Client: The target is the general secretion pathway protein GspF, from a Gammaproteobacteria bacterium.

Target sequence: MMKRPATLEKYIDLVEQALFEVEELRFSVEFDEEFMEGALNFVDILEQQLTDLLSSLKEDRYEFGNEDLPFMTIVKGQSNLILPFKGLLNLINNTHRKGLETAAE

Starting minibinder: SSEKEQLAEVIARLAEKFAEKLGVLEEMKDALRRLRRELRDVVREVEEEFGEEDESDDVIYLVYQKQRVKLNAFMAQVEAEVRRQAQ

This is the structural model for those sequences.
Amino acid sequence: MMKRPATLEKYIDLVEQALFEVEELRFSVEFDEEFMEGALNFVDILEQQLTDLLSSLKEDRYEFGNEDLPFMTIVKGQSNLILPFKGLLNLINNTHRKGLETAAE
Amino acid sequence: SSEKEQLAEVIARLAEKFAEKLGVLEEMKDALRRLRRELRDVVREVEEEFGEEDESDDVIYLVYQKQRVKLNAFMAQVEAEVRRQAQ
């Protein structure tokens, strides 16, 4: 459904957007504490894992691979109610595993 | 006595400013709670309809993005109104 980015710069934009979504999630946990209590356990970890990925991309240390990125453990363990941006995280992981989108064929 | 009266006036002024900020915060909390409830309904409906995790994940994220744009616009309006009232 969502297309993988065609350039490294756009891939970086996706990861930056994911970090923005994590910040919004952290903010919303404060306002819906009963529902979002479990989110506090993984939000710091998710943020760190995305920050590490972003740093590797910006510092030219990043390599595509054929294994899931570390944050996929969190994605698979949480419902869409808690983590409503799984689609973005799936896209980032698919890009990691399949590479940048090639020119249309 | 005069010193205590001056301190009481400062405390009252600070309390008034704090109450104004709490009002803005409460409106923001209510808006976030409403957004969360709406998202709950969408998630339930999409997962009942499609069931598939990847496809549902994509649809839910797209809806979430649209609702977040509305929330951000609302929050900006609340902030602007508070500034107008503080003048």
């Amino acid at each position: 459904m969502m297309k993988r980015p065609a350039t490294l710069e756009k891939y970086i934009d996706l990861v930056e957007q994911a970090l923005f979504e994590v910040e919004e999630l952290r903010f919303s946990v404060e306002f819906d504490e009963e529902f979002m209590e479990g989110a506090l356990n993984f939000v710091d970890i998710l943020e760190q894992q995305l920050t590490d990925l972003l740093s590797s991309l910006k510092e030219d240390r990043y390599e595509f691979g054929n294994e899931d990125l570390p944050f996929m453990t969190i994605v698979k363990g949480q419902s869409n109610l808690i983590l409503p941006f799984k689609g973005l995280l799936n896209l980032i992981n698919n890009t990691h595993r399949k590479g940048l989108e090639t020119a249309a064929e | 006595s005069s010193e205590k009266e001056q301190l009481a006036e400062v405390i009252a002024r600070l309390a008034e400013k704090f109450a104004e900020k709490l009002g803005v915060l409460e409106e923001m909390k209510d808006a976030l709670r409403r957004l969360r409830r709406e998202l709950r309904d969408v998630v339930r409906e999409v997962e009942e309809e499609f069931g598939e995790e990847d496809e549902s994940d994509d649809v839910i994220y797209l809806v979430y993005q649209k609702q977040r744009v509305k929330l951000n616009a609302f929050m900006a309006q609340v902030e602007a109104e508070v500034r107008r009232q503080a003048q």

Consultant: All structures here are modeled, so every effect on binding is a prediction rather than a measurement.

Client: What do the binder replacements K29F and Y64I do in the first trial?

Consultant: K29, on binder helix 2, rests against target F31. Y64, on helix 3, hydrogen-bonds to target E21 and touches P84. The variant ranks far worse, with no reliable pose. Isoleucine cannot make that hydrogen bond, though either replacement could be responsible.

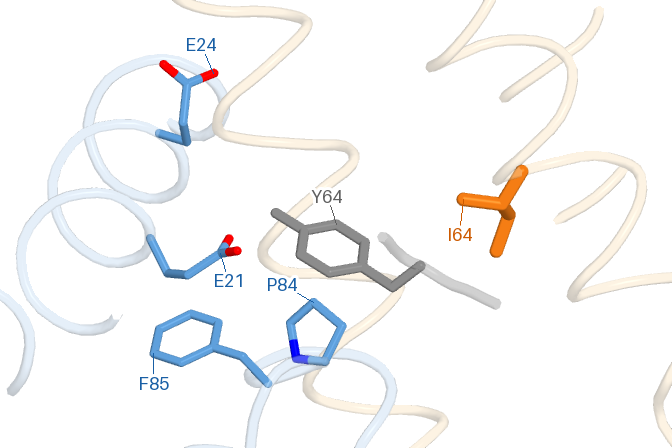
Y64I beside target E21, E24, P84 and F85, with the old side chain gray, the new one orange and target residues blue. Each close-up shows one of several predicted models, with close polar atoms joined by dashes; some don't hold up in repeat predictions, and the text doesn't count them.

Client: What about K29N, D57K and Q65R?

Consultant: Besides K29's contact, D57 hydrogen-bonds to target N80 and N90 and lies against K86, while Q65 grazes Q17. Computed binding drops sharply, leaving the pose uncertain. Lysine at 57 may be repelled by target K86, but its effect is not isolated.

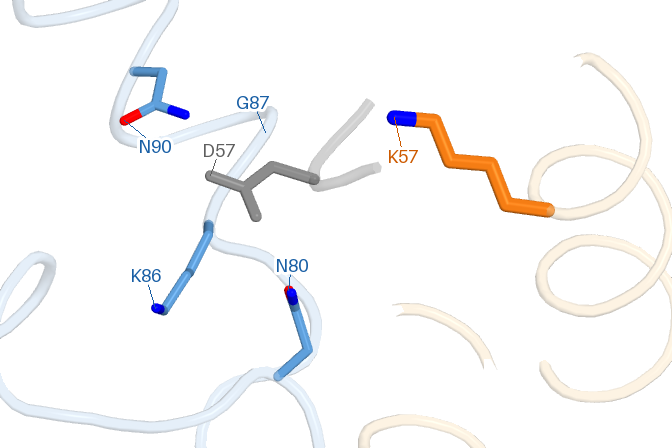
D57K with target N80, K86 and N90.

Client: And D54N with Y64K?

Consultant: D54, in a loop, only brushes target N90, and Y64 meets E21 and P84. This pair comes out far behind in the prediction, without a dependable placement. Lysine could pair with target E21, but perhaps cannot replace the ring against P84.

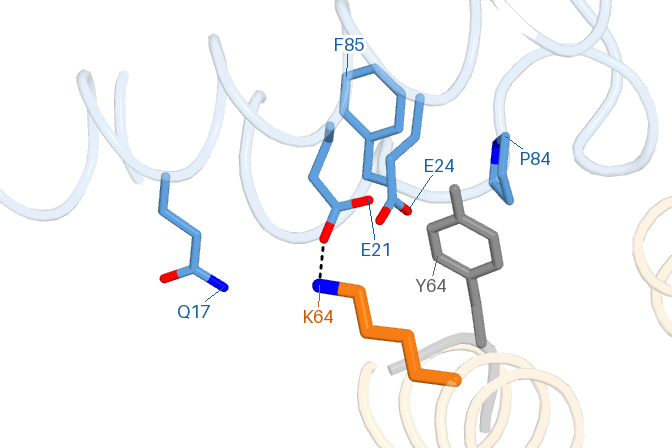
Y64K with target E21, E24, P84 and F85.

Client: How do K29A, R33E and R68M fare?

Consultant: K29 touches target F31, and R33 just reaches it. R68 forms a salt bridge with target E21 and lies along F20 and E24. The model finds binding much less likely and settles on no pose. Removing positive charge opposite an acidic surface is a plausible cause.

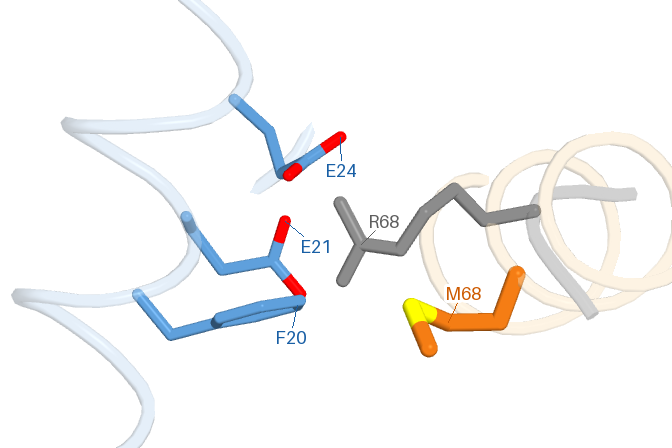
R68M with target F20, E21 and E24.

Client: Suppose we take R36E and Y61W.

Consultant: R36 hydrogen-bonds to target S28 and contacts F35 and M36. Y61 nestles among target M2, F85 and L88. Together the replacements are predicted to weaken binding greatly, and no convincing complex forms. The charge reversal or the larger ring could be at fault.

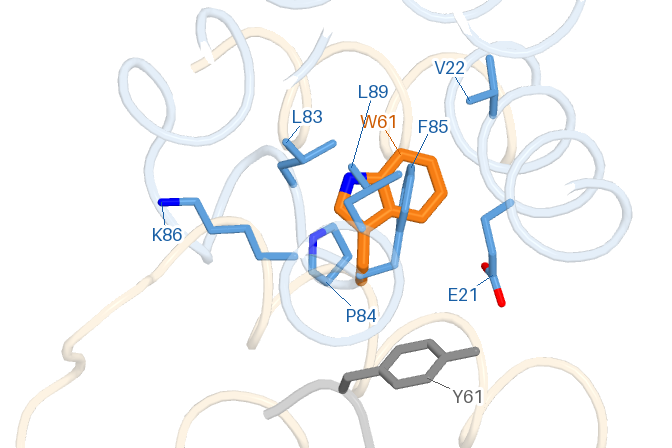
Y61W near target E21, P84 and F85.

Client: What happens with Y61R, Y64N and Q65F?

Consultant: These replace both tyrosines facing the target around P84 and F85, plus the glutamine near target Q17. The design ranks far worse and cannot be placed reliably. Polar side chains probably cover that hydrophobic patch less well than rings do.

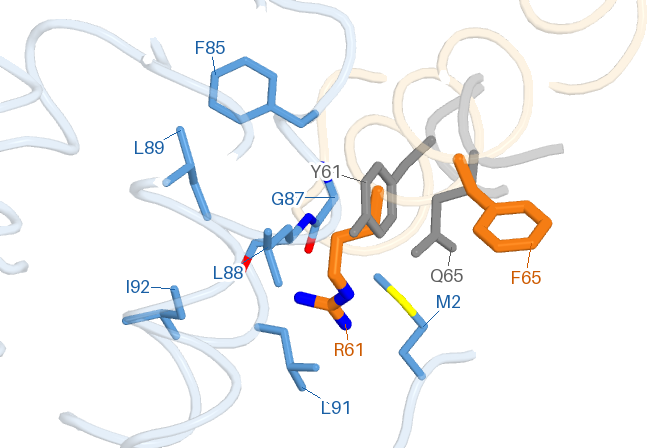
Y61R and Q65F near target M2, F85 and L88.

Client: And L62V with N72R?

Consultant: Neither helix 3 residue touches the target consistently. Even so, computed binding falls steeply and the pose becomes uncertain. The contacts do not explain this.

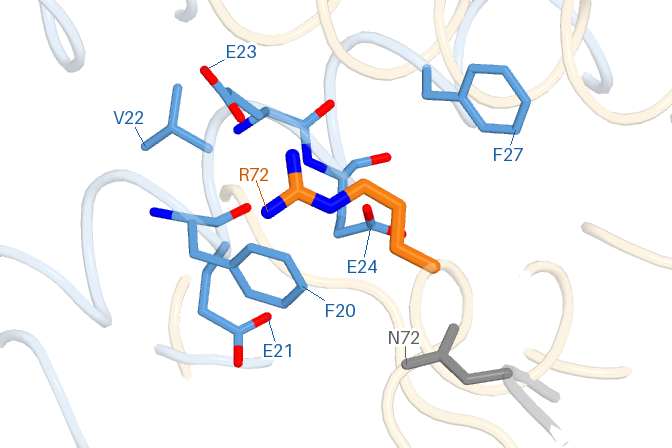
N72R with target F20, E23, E24 and F27.

Client: What about L32M, V43Q and E47K on helix 2?

Consultant: L32 leans on target F31, V43 sits against N80 and L81, and E47 hydrogen-bonds to N80. The variant comes out far behind in the prediction, lacking a trustworthy pose. Glutamine may suit target L81 poorly, and lysine cannot accept a hydrogen bond as glutamate can.

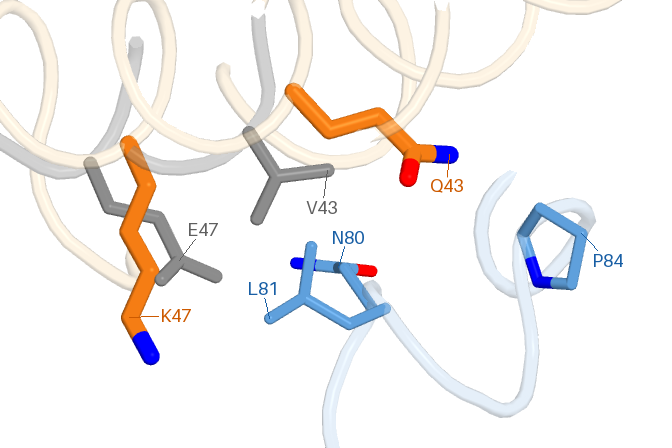
V43Q and E47K with target N80, L81 and P84.

Client: How does K29A do alongside R40M?

Consultant: K29 contacts target F31, and R40 contacts L81. The pair ranks worse. Binder A29 still touches F31, and M40 reaches target F35 as well as L81. The added hydrophobic contact may not make up for losing positive charge near an acidic target.

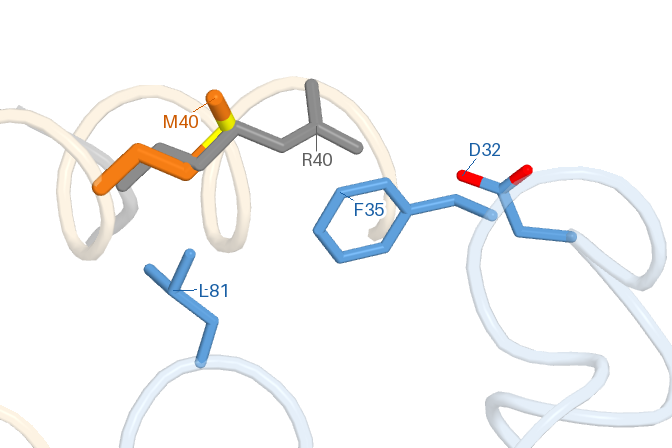
R40M with target D32, F35 and L81.

Client: And that same pair with L62V?

Consultant: L62 has no lasting target contact, unlike K29 and R40. Binding is predicted to be far weaker than for the best design so far, and the pose is no longer clear. Only L62V differs from the previous trial, so leucine seems to matter here, perhaps by supporting the binder's fold.

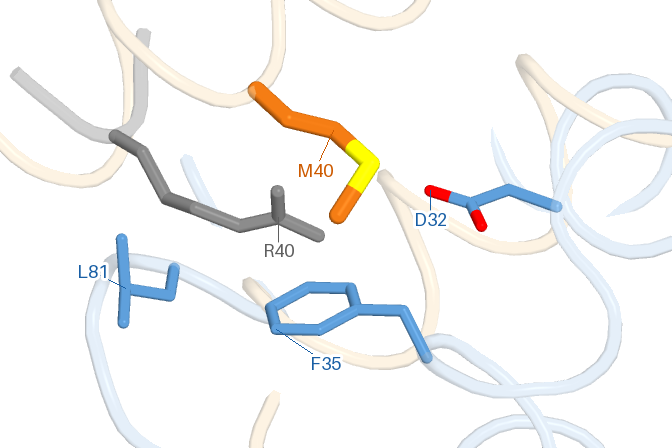
R40M, from the variant with L62V, near target D32, F35 and L81.

Client: What if A15Q accompanies K29A and R40M instead?

Consultant: A15, on helix 1, makes no regular target contact. Computed binding goes down relative to the best design so far. Binder Q15 stays clear too, A29 and M40 behave as in the pair alone, and R33 now touches target D32. Glutamine apparently does not offset the pair's cost.

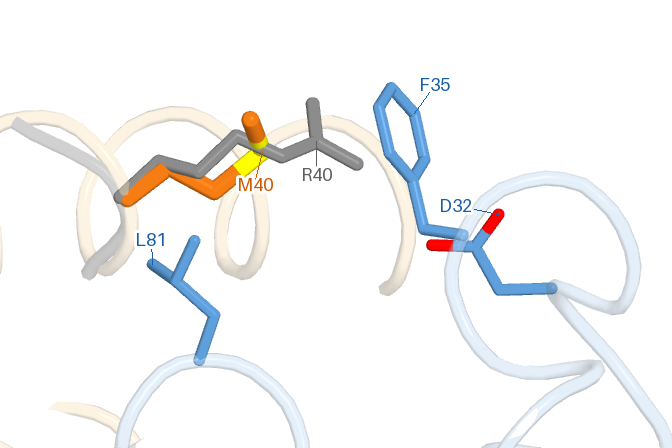
R40M, from the variant with A15Q, near target D32, F35 and L81.

Client: What about D57S with L62V?

Consultant: D57 bonds to target N80 and N90, while L62 stays off the interface. By the model, this variant is far less likely to bind and has no settled pose. Serine may be too short for those bonds, but L62V is already suspect.

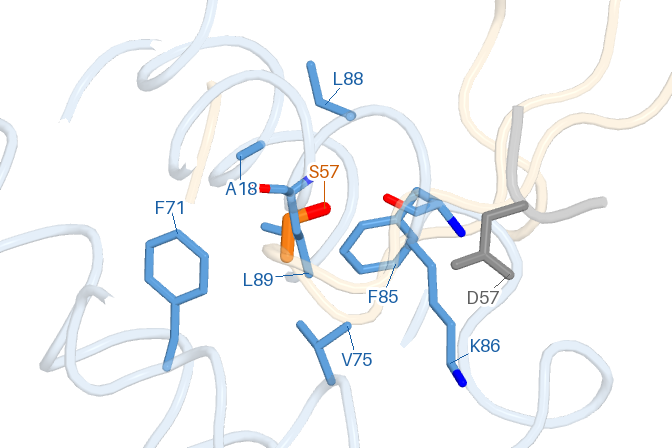
D57S near target F85, K86 and L88.

Client: And L32D, R33I and E47K?

Consultant: L32 presses on target F31, R33 skims it, and E47 bonds to N80. The result ranks far worse, with no credible placement. Aspartate is probably a poor partner for an aromatic ring, though the other replacements could contribute.

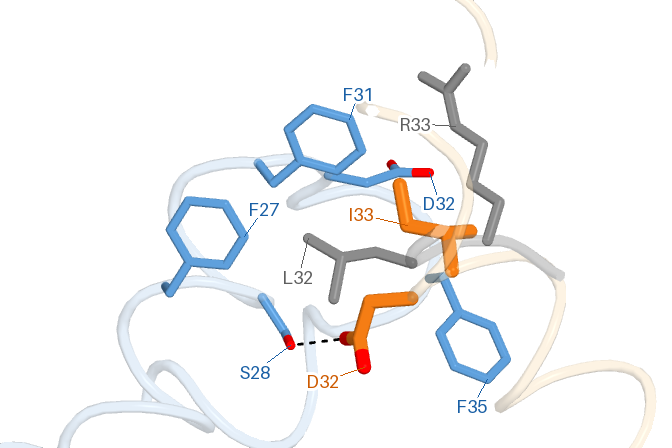
L32D and R33I with target F27, F31, D32 and F35.

Client: What do L14V, N72R and M75R do?

Consultant: L14 on helix 1, and N72 and M75 on helix 3, have no steady target contacts. The combination is predicted to strengthen binding and becomes the best design so far. Binder R72 forms a salt bridge with target E24 and lies on F20. R75 pairs with target E23 and E24 and rests on F27. V14 stays out of contact, while binder R33 gains a salt bridge to target D32.

Arginine likely suits this patch because its charged tip meets acids while its stem covers rings. No single replacement can be credited, but N72R's earlier setback now points more toward L62V.

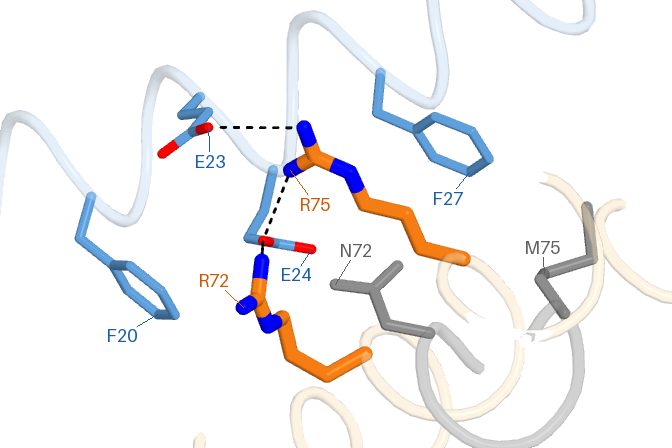
N72R and M75R with target F20, E23, E24 and F27.

Client: From that design, what about K29L and R75M?

Consultant: K29 now touches target F31 and D32, and R75 bridges to E23 and E24. The variant comes out behind in the prediction. Binder L29 keeps only F31, and M75 scarcely reaches F27. Binder R33 also loses its bridge to target D32, and Y64 its bond to E21. This fits a preference for positive charge, although the two effects are not separated.

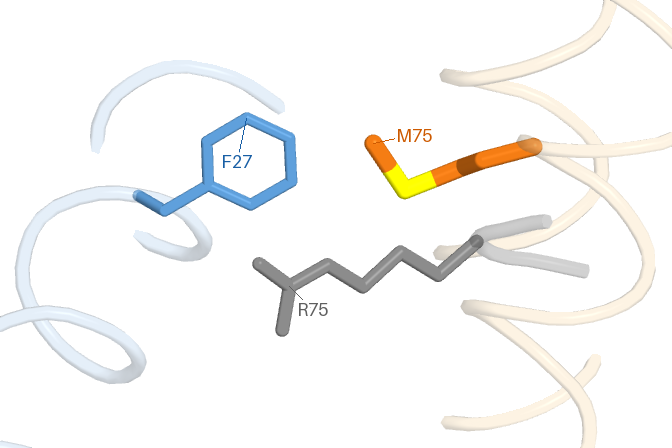
R75M with target F27.

Client: And R33K, D57R and I60G?

Consultant: R33 pairs with target D32 and touches F35, D57 bonds to N80 and N90, and I60 sits against N80 and P84. Computed binding is about unchanged, so the best design so far stays. Binder K33 and G60 lack steady contacts, and R57 just grazes target M1. The pose shifts: helix 2 leaves target F31, while binder E3, Q6 and L7 meet target N80, L81 and P84. These helix 1 contacts may compensate for the losses.

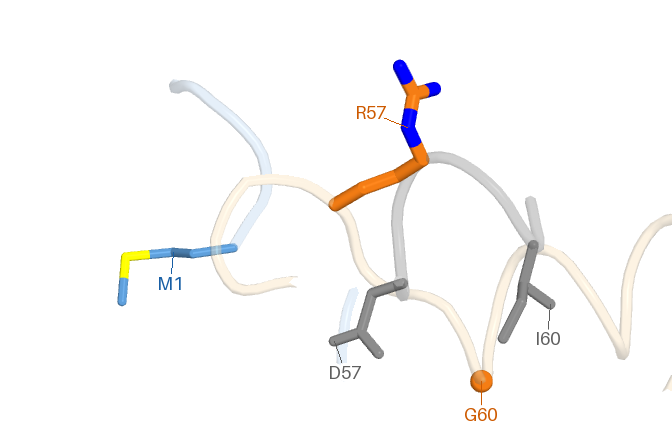
D57R and I60G with target M1.

Client: What about A12F and V63A?

Consultant: Neither A12 on helix 1 nor V63 on helix 3 consistently touches the target. The pair ranks far better and is carried forward. The new side chains make no steady target contact either, but the pose shifts. Binder M28, K29 and L32 leave target F31, while E3 meets target N80, and Q6 and L7 meet L81. A larger side chain on one helix and a smaller one on another may repack the binder to present helix 1, though the contacts cannot establish that.

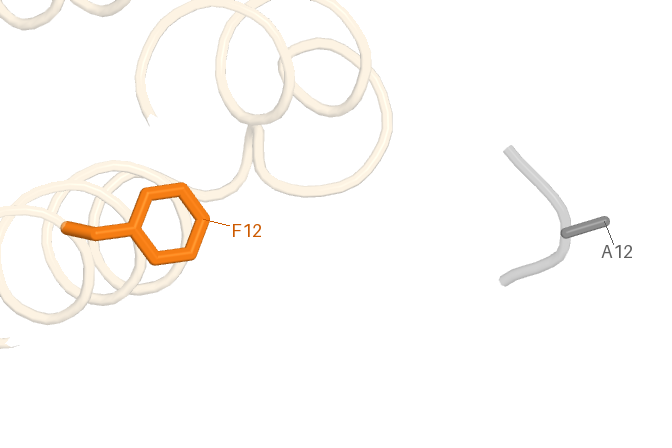
A12F, with no target residue close enough to be drawn.

Client: Which design is best overall?

Consultant: That one, carrying A12F, L14V, V63A, N72R and M75R. It ranks far better than the start and has a confidently predicted interface.

Final sequence: SSEKEQLAEVIFRVAEKFAEKLGVLEEMKDALRRLRRELRDVVREVEEEFGEEDESDDVIYLAYQKQRVKLRAFRAQVEAEVRRQAQ

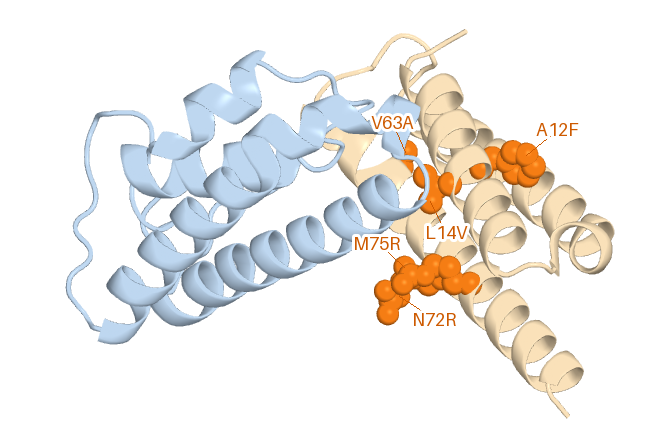
The final complex, with the target pale blue, the binder pale orange and side chains that differ from the start as orange spheres.

Client: So what does this target want from a binder?

Consultant: The predictions favor arginines at binder positions 68, 72 and 75, facing target E21 and E24 and the neighboring rings of F20 and F27. They favor tyrosines at 61 and 64 over target P84, F85 and L88, with Y61 also hydrogen-bonding to Q17 and E21. Binder D57 bonds to target N80 and N90, and I60 rests on N80, though a shifted pose tolerates losing both.

In the final model, helix 1 supplies the rest. Hydrophobic L7, V10, V14 and F18 cover target L81, F35, F27 and F31, while R13 pairs with target D32, and K17 and K21 lie against F31. Away from the interface, F12 and A63 are favored together.

The predictions argue against L62V and, less cleanly because replacements came in groups, against replacing the tyrosines or removing positive charge opposite the target's acids.